An antibody Fv against a Megasphaera helix-turn-helix protein

Target, a DNA-binding protein or possibly one domain of it: MPKVNLEFIKKRRKELHITQAEMATALGLSSSSGYNHYENGNRRFTANIMPMMAKILKCSIENLYT

Starting Fv: VH: QVQLQQPGAELVKPGASVKLSCKASGYTFTDYFMHWVKQRPGRGLEWIGRIAPDDGGAAYNEKFKSKATLQVDKPSSTAYMQLSSLTSEDSAVYYCARTDGRDPTRLDYWGQGTTLTVSS VL: QAVVTQESALTTSPGETVTLTCRSSTGAVTTGNAANWVQEKPDHLFTGLIGGTSNRIPGVPARFSGSLIGDKAALTITGGQTEDEAIYFCALFQVPRWVFGGGTKLTVL

Co-folded model of the target and the binder:
């Protein structure tokens, strides 16, 4: 089963100059700290937000996985 | 009493550069993003970019990447936007506006705008 | 890039309720677009009213409310007043940028 590639997500977000708070807003999350938990591996990204993640990060859904 | 203070007008010649200022007061400057917005009659409002004052990280509308440079001066709580290679297309009113850096969902306070006139 | 569309003009009367809408060319407006409503009065006076879809900015009168209605963001003015005559812009967040609508001229007669 492929795993979410957290290293890619963090690097790509920074390349696009998007803050964690802005990610949280765009994803409909309640706070930037909520997003931080996903990006640091403390909480698993849910399948329902991955299409929007790919759109925001301007990449394919496949890029989000190892 | 949040205030974003901008000069009322700037008159510049084509081909020059100008640096527009937005002086913030009444809040912790480094907690808020500063946004810049262009208004021309009949063209509506265009977002130019925003800068995070704590680390200077800026994001730009692609249309303005080669035109605008955003900067901050933390000691004076002042945001700057430099516009280069000015043409008549740059004549507009330019506003600064802020969002909370931790919850950037509201453009809550706006400056009164600087009217830039590019004229020979 | 998305196009954000608003009614070009609306007319209302004092005491009436009016709703302004804001549509995105890329699909339904969601809470992730953090819809903002900004009022422009003469002499380029911009005042934020609503952000984050429905969150009233402190000091804004309670007659202004924001919501999502169907696929659009909406600004509702309940019991409009003559001083509400203005141009109203919506802005939608499309991370990391903001996209403004063309503005709605509200006339109060």
């Amino acid at each position: 089963m492929p795993k979410v590639n957290l290293e890619f997500i963090k690097k790509r977000r920074k390349e696009l100059h998007i803050t964690q708070a802005e990610m949280a807003t765009a994803l409909g999350l309640s706070s930037s700290s909520g997003y931080n938990h996903y990006e640091n591996g403390n909480r698993r990204f849910t399948a329902n937000i991955m299409p929007m993640m790919a759109k925001i990060l301007k990449c394919s859904i496949e890029n989000l996985y190892t | 009493q949040v205030q974003l203070q901008q000069p009322g007008a700037e008159l510049v010649k084509p081909g020059a550069s100008v640096k527009l200022s937005c002086k913030a007061s009444g809040y912790t400057f480094t907690d808020y993003f500063m946004h810049w917005v262009k208004q021309r009659p009949g063209r509506g409002l265009e977002w130019i970019g925003r800068i995070a004052p704590d680390d200077g990280g800026a994001a730009y509308n692609e249309k303005f990447k080669s035109k605008a440079t955003l900067q901050v001066d933390k000691p004076s709580s002042t945001a700057y936007m430099q516009l280069s290679s000015l043409t008549s297309e740059d004549s507009a009113v330019y506003y600064c506006a802020r969002t909370d850096g931790r919850d950037p969902t509201r453009l809550d306070y706006w400056g009164q705008g600087t009217t830039l006139t590019v004229s020979s | 890039q998305a196009v954000v569309t608003q009614e070009s003009a609306l007319t209302t009367s004092p005491g009436e309720t009016v709703t302004l809408t804001c549509r995105s060319s890329t699909g339904a407006v969601t809470t992730g677009n953090a819809a903002n409503w900004v009022q422009e009065k003469p002499d380029h006076l911009f005042t934020g009213l609503i952000g984050g879809t429905s969150n009233r900015i402190p000091g804004v009168p309670a007659r202004f409310s924001g919501s999502l209605i169907g696929d659009k963001a909406a600004l509702t003015i309940t019991g409009g007043q003559t001083e509400d005559e203005a141009i109203y812009f919506c802005a939608l967040f499309q991370v990391p940028r903001w996209v403004f609508g063309g503005g709605t001229k509200l006339t109060v007669l």

The site comprised target L16, A21, E22, T25, A26, S32 and I56 in helices, and H17, I18, T19 and G28 in loops. Heavy-chain R50 formed a salt bridge with target E22 and a hydrogen bond to the H17 backbone, while heavy-chain F33, CDR-H3 and CDR-L3 supplied packing. Residues are numbered sequentially along each chain. All structures and binding effects here came from computation rather than experiment. Each candidate was made from, and compared with, the baseline, the best design up to that point.

Candidate 1. Light-chain F93L replaced a CDR-L3 ring that rested against target E22 and T25. The candidate was predicted to bind worse. Leucine kept the T25 contact but lost E22, suggesting that a smaller aliphatic group could not cover the helix surface as the flat ring had.

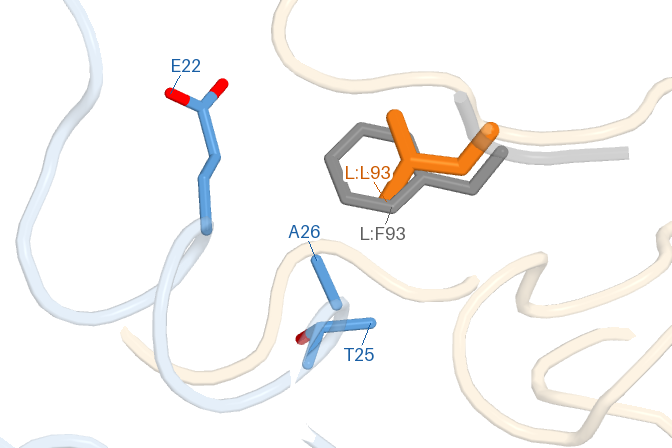
Light-chain F93L near target E22, T25 and A26, with the old side chain gray, the new one orange and target residues blue. Dashes in these pictures mark polar contacts in a single prediction; only those that persist from model to model count as bonds in the text.

Candidate 2. Heavy-chain T105N and light-chain F93R changed residues that both packed against target T25, with F93 also reaching E22. The pair underperformed badly in silico, and no reliable complex emerged. More polar side chains may have weakened the packing around T25, though neither mutation could be blamed separately.

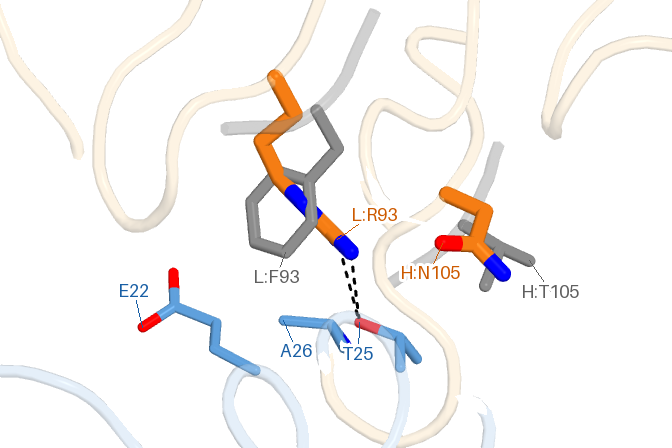
Light-chain F93R and heavy-chain T105N beside target E22, T25 and A26.

Candidate 3. Heavy-chain R50Y altered the arginine that bonded to target E22 and the H17 backbone, while light-chain A34L enlarged a residue that grazed T25. Predicted binding was far worse, and the binding mode was uncertain. Tyrosine cannot form a salt bridge, which offered a likely explanation, but crowding by the leucine could also have contributed.

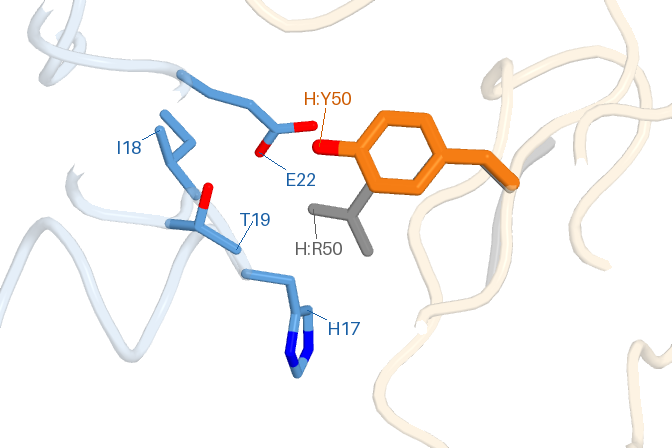
Heavy-chain R50Y, overlaid on the baseline pose, with target H17, I18, T19 and E22.

Candidate 4. Heavy-chain D31G/D100G removed two carboxylates with no consistent target contact, and light-chain V95I extended a side chain lying against target I18, E22, A26 and I56. The candidate roughly matched the baseline in silico and was not adopted. Isoleucine kept the valine's contacts and added target M23, the glycines made no steady contact, and heavy-chain F33 lost its packing on E22. This largely nonpolar patch apparently had room for another carbon, although gains and losses may have cancelled.

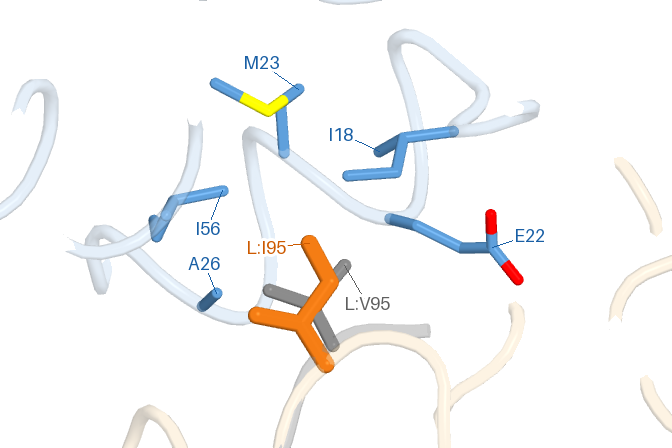
Light-chain V95I among target I18, E22, M23, A26 and I56.

Candidate 5. Light-chain P96Y exchanged the CDR-L3 proline that packed on target I18. This mutation alone was predicted to bind far worse, leaving no dependable placement of the Fv. Proline is compact and restricts the backbone, so its replacement probably disturbed the loop's shape, its fit against I18, or both.

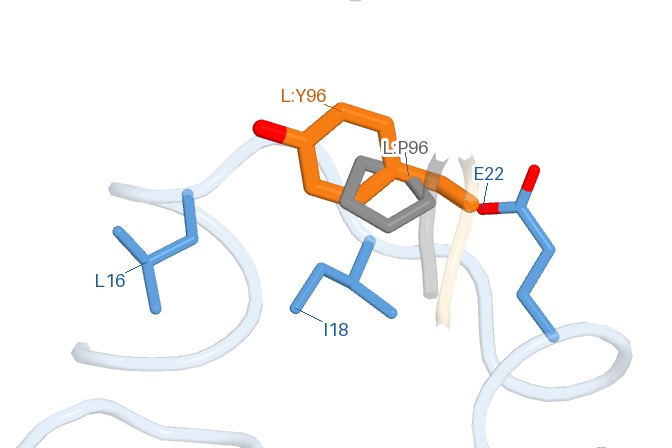
Light-chain P96Y with target L16, I18 and E22.

Candidate 6. Heavy-chain R102H/T105Q was combined with light-chain P96E. R102 had brushed target A21 and S32, T105 had packed on T25, and P96 on I18. The combination underperformed by a wide margin in silico and gave no trustworthy pose. Losing the proline was a plausible cause, perhaps aggravated by a carboxylate near nonpolar I18 and acidic E22, but the heavy-chain effects could not be separated.

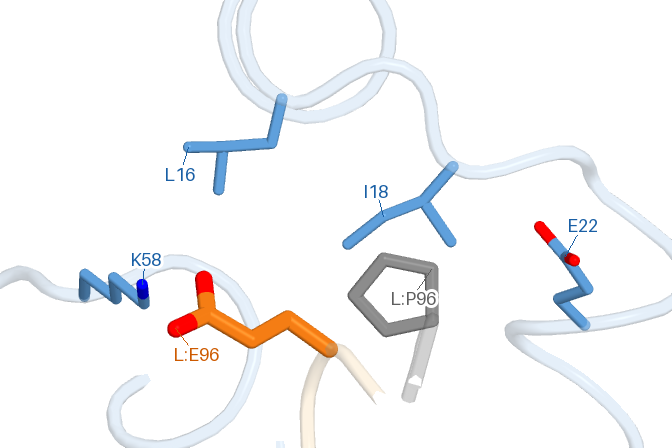
Light-chain P96E, superimposed on the baseline pose, with target L16, I18, E22 and K58.

Candidate 7. Heavy-chain R102N shortened the side chain that skimmed target A21 and S32, and light-chain P96F put an aromatic ring in place of the proline against I18. Binding was predicted to be much worse, with the complex poorly defined. The resemblance to candidate 5 suggested that hydrophobicity could not substitute for proline's geometry, although R102N may have shared responsibility.

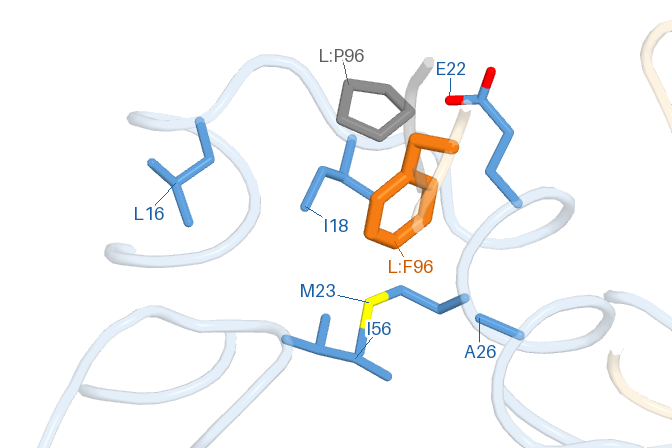
Light-chain P96F with target L16, I18, E22, M23, A26 and I56.

Candidate 8. Light-chain T31H/R97T changed a CDR-L1 residue that lightly touched target T25 and G28, and a CDR-L3 residue with no persistent target contact. The candidate outperformed the baseline in silico, and both mutations were carried forward. H31 only grazed T25, and T97 made no steady contact, so the contacts did not explain the gain. An indirect effect on CDR-L3 from removing the long, charged arginine was one possibility.

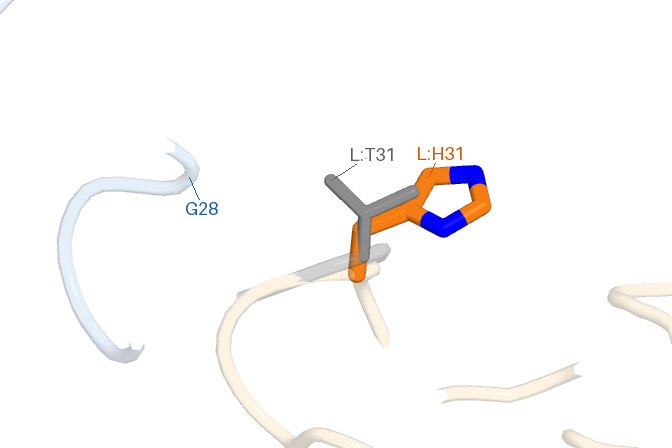
Light-chain T31H near target G28.

Candidate 9. Heavy-chain F33I and light-chain F93K replaced two phenylalanines, the first packed against target T19 and E22, the second against E22 and T25. The result was predicted to bind far worse, and its pose was unreliable. Both rings may have been needed to enclose E22, though their roles were not separated. As with arginine in candidate 2, a positive charge at light-chain position 93 did not rescue the combination, despite the nearby glutamate.

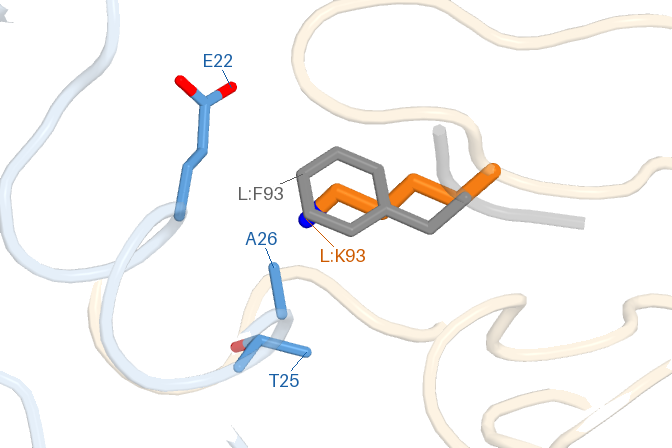
Light-chain F93K beside target E22, T25 and A26.

Candidate 10. Heavy-chain A58H/D103T came with the light-chain reversion H31T. A58 had just reached target H17, D103 had no regular contact, and light-chain H31 had grazed T25. Predicted to bind better, this candidate became the baseline. Heavy-chain H58 still only brushed H17, T103 made slight contact with S30, and light-chain T31 again touched T25 and G28 lightly. Small adjustments at the rim may have added up, but no mutation could be credited individually. The light-chain histidine from candidate 8 was evidently dispensable in this combination.

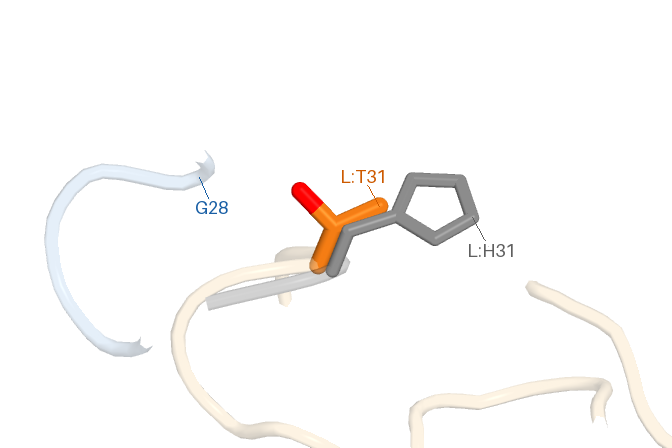
Light-chain H31T near target G28.

Candidate 11. Heavy-chain D100W introduced an indole at a CDR-H3 position that had no stable contact with the target. In silico it underperformed severely. Tryptophan made no steady contact either, so direct interactions did not account for the loss. Since glycine had been tolerated here within candidate 4, added bulk distorting the loop seemed a likelier cause than the missing charge.

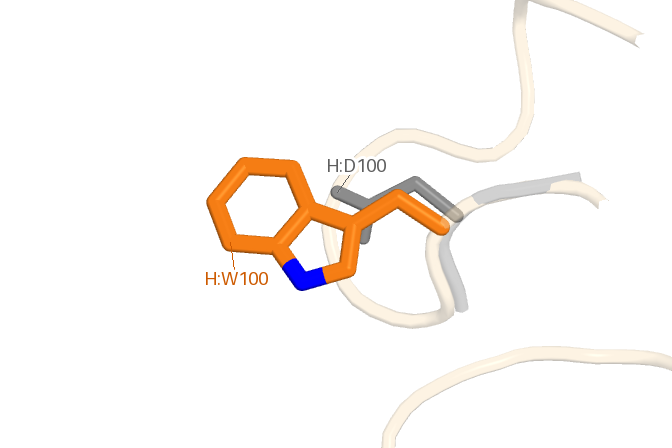
Heavy-chain D100W, with no target residue close enough to be drawn.

Candidate 12. Heavy-chain T105V accompanied light-chain A34L/P96F. T105 had packed on target T25, A34 had barely reached it, and P96 lay against H17 and I18 in this baseline. Predicted binding was much worse, and no credible arrangement of the complex was found. The proline replacement was again a likely cause, leaving the effects of the leucine and the nearly isosteric valine unknown.

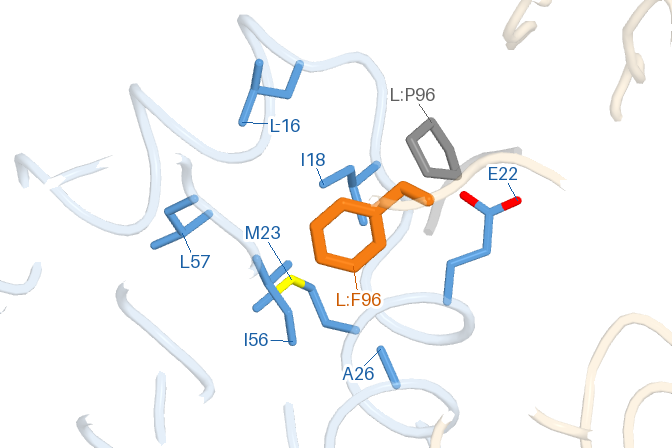
Light-chain P96F, overlaid on the baseline pose, with target L16, I18, E22, M23, A26, I56 and L57.

Candidate 13. Heavy-chain P104W and light-chain V95Y/P96I enlarged residues in both CDR3 loops. P104 had rested on target A21 and E22, V95 on I18, E22, A26 and I56, and P96 on H17 and I18. The candidate underperformed greatly in silico, and the Fv could not be placed with confidence. Removing two prolines while adding two large rings probably disrupted a close fit, though the individual costs remained unresolved.

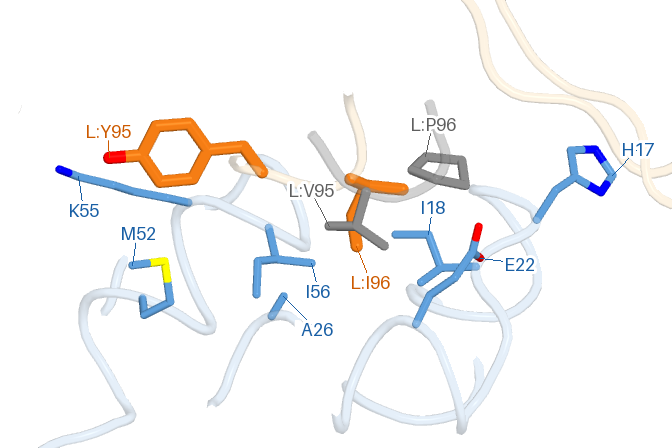
Light-chain V95Y/P96I with target H17, I18, E22, A26, M52, K55 and I56.

Candidate 14. Heavy-chain G101T added a side chain at a CDR-H3 position in marginal contact with target A21. It outperformed the baseline in silico and was retained. Threonine still touched A21 only lightly, so new contacts did not explain the improvement. A beta-branched residue allows fewer backbone conformations than glycine and may have steadied the loop carrying P104 and T105.

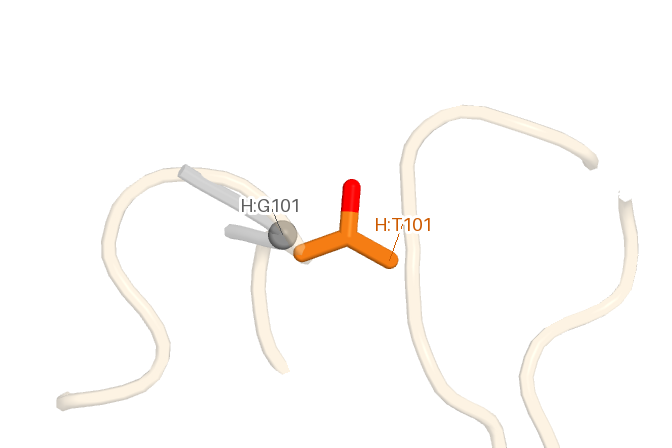
Heavy-chain G101T, with no target residue near enough to appear.

Candidate 15. Light-chain G32Y/P96E changed a glycine that skimmed target T25 and A26, and the proline packed against I18. The pair was predicted to bind far worse and yielded no convincing pose. This agreed with every earlier replacement of P96, although the tyrosine may also have crowded the target helix.

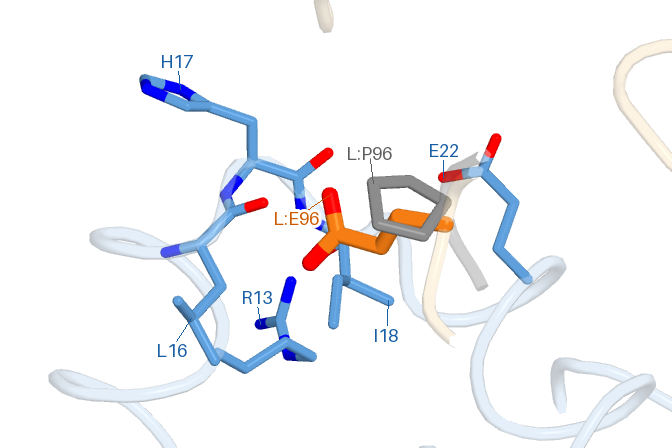
Light-chain P96E, superimposed on the baseline pose, with target R13, L16, H17, I18 and E22.

The best design overall was candidate 14, which differed from the start by heavy-chain A58H/G101T/D103T and light-chain R97T. It was predicted to bind far better than the starting Fv, through a confidently modelled interface with the same principal contacts.

Final Fv: VH: QVQLQQPGAELVKPGASVKLSCKASGYTFTDYFMHWVKQRPGRGLEWIGRIAPDDGGHAYNEKFKSKATLQVDKPSSTAYMQLSSLTSEDSAVYYCARTDTRTPTRLDYWGQGTTLTVSS VL: QAVVTQESALTTSPGETVTLTCRSSTGAVTTGNAANWVQEKPDHLFTGLIGGTSNRIPGVPARFSGSLIGDKAALTITGGQTEDEAIYFCALFQVPTWVFGGGTKLTVL

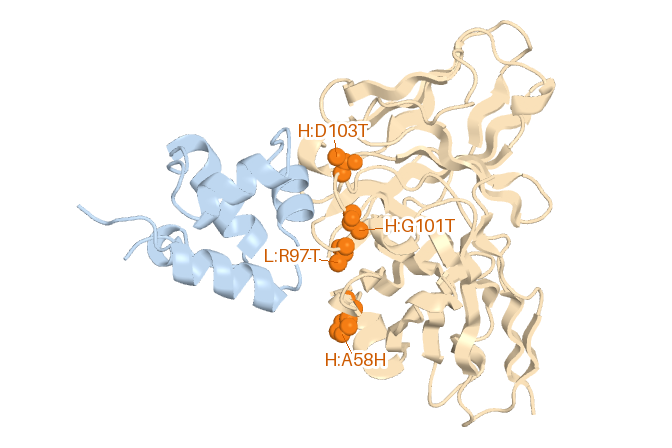
The whole final complex, with the target pale blue, the Fv pale orange and side chains that differ from the start as orange spheres.

For this target, the predictions favored a cationic partner for E22 surrounded by close packing. Heavy-chain R50 supplied that charge and bonded to the H17 backbone, while aromatic heavy-chain F33 and light-chain F93 covered T19, E22 and T25. Compact heavy-chain P104 and T105 lay against A21, E22 and T25. The patch around I18, A26 and I56 suited a branched aliphatic residue at light-chain position 95, valine or possibly isoleucine, followed by proline at 96. Among these positions, only light-chain F93 and P96 were tested singly; support for the others came from contacts and combined mutations.

The predictions argued against replacing light-chain P96, exchanging light-chain F93 for a smaller or charged residue, and placing a bulky ring at heavy-chain position 100. They favored preserving the core and making modest changes around it, most clearly threonine in place of glycine at heavy-chain position 101.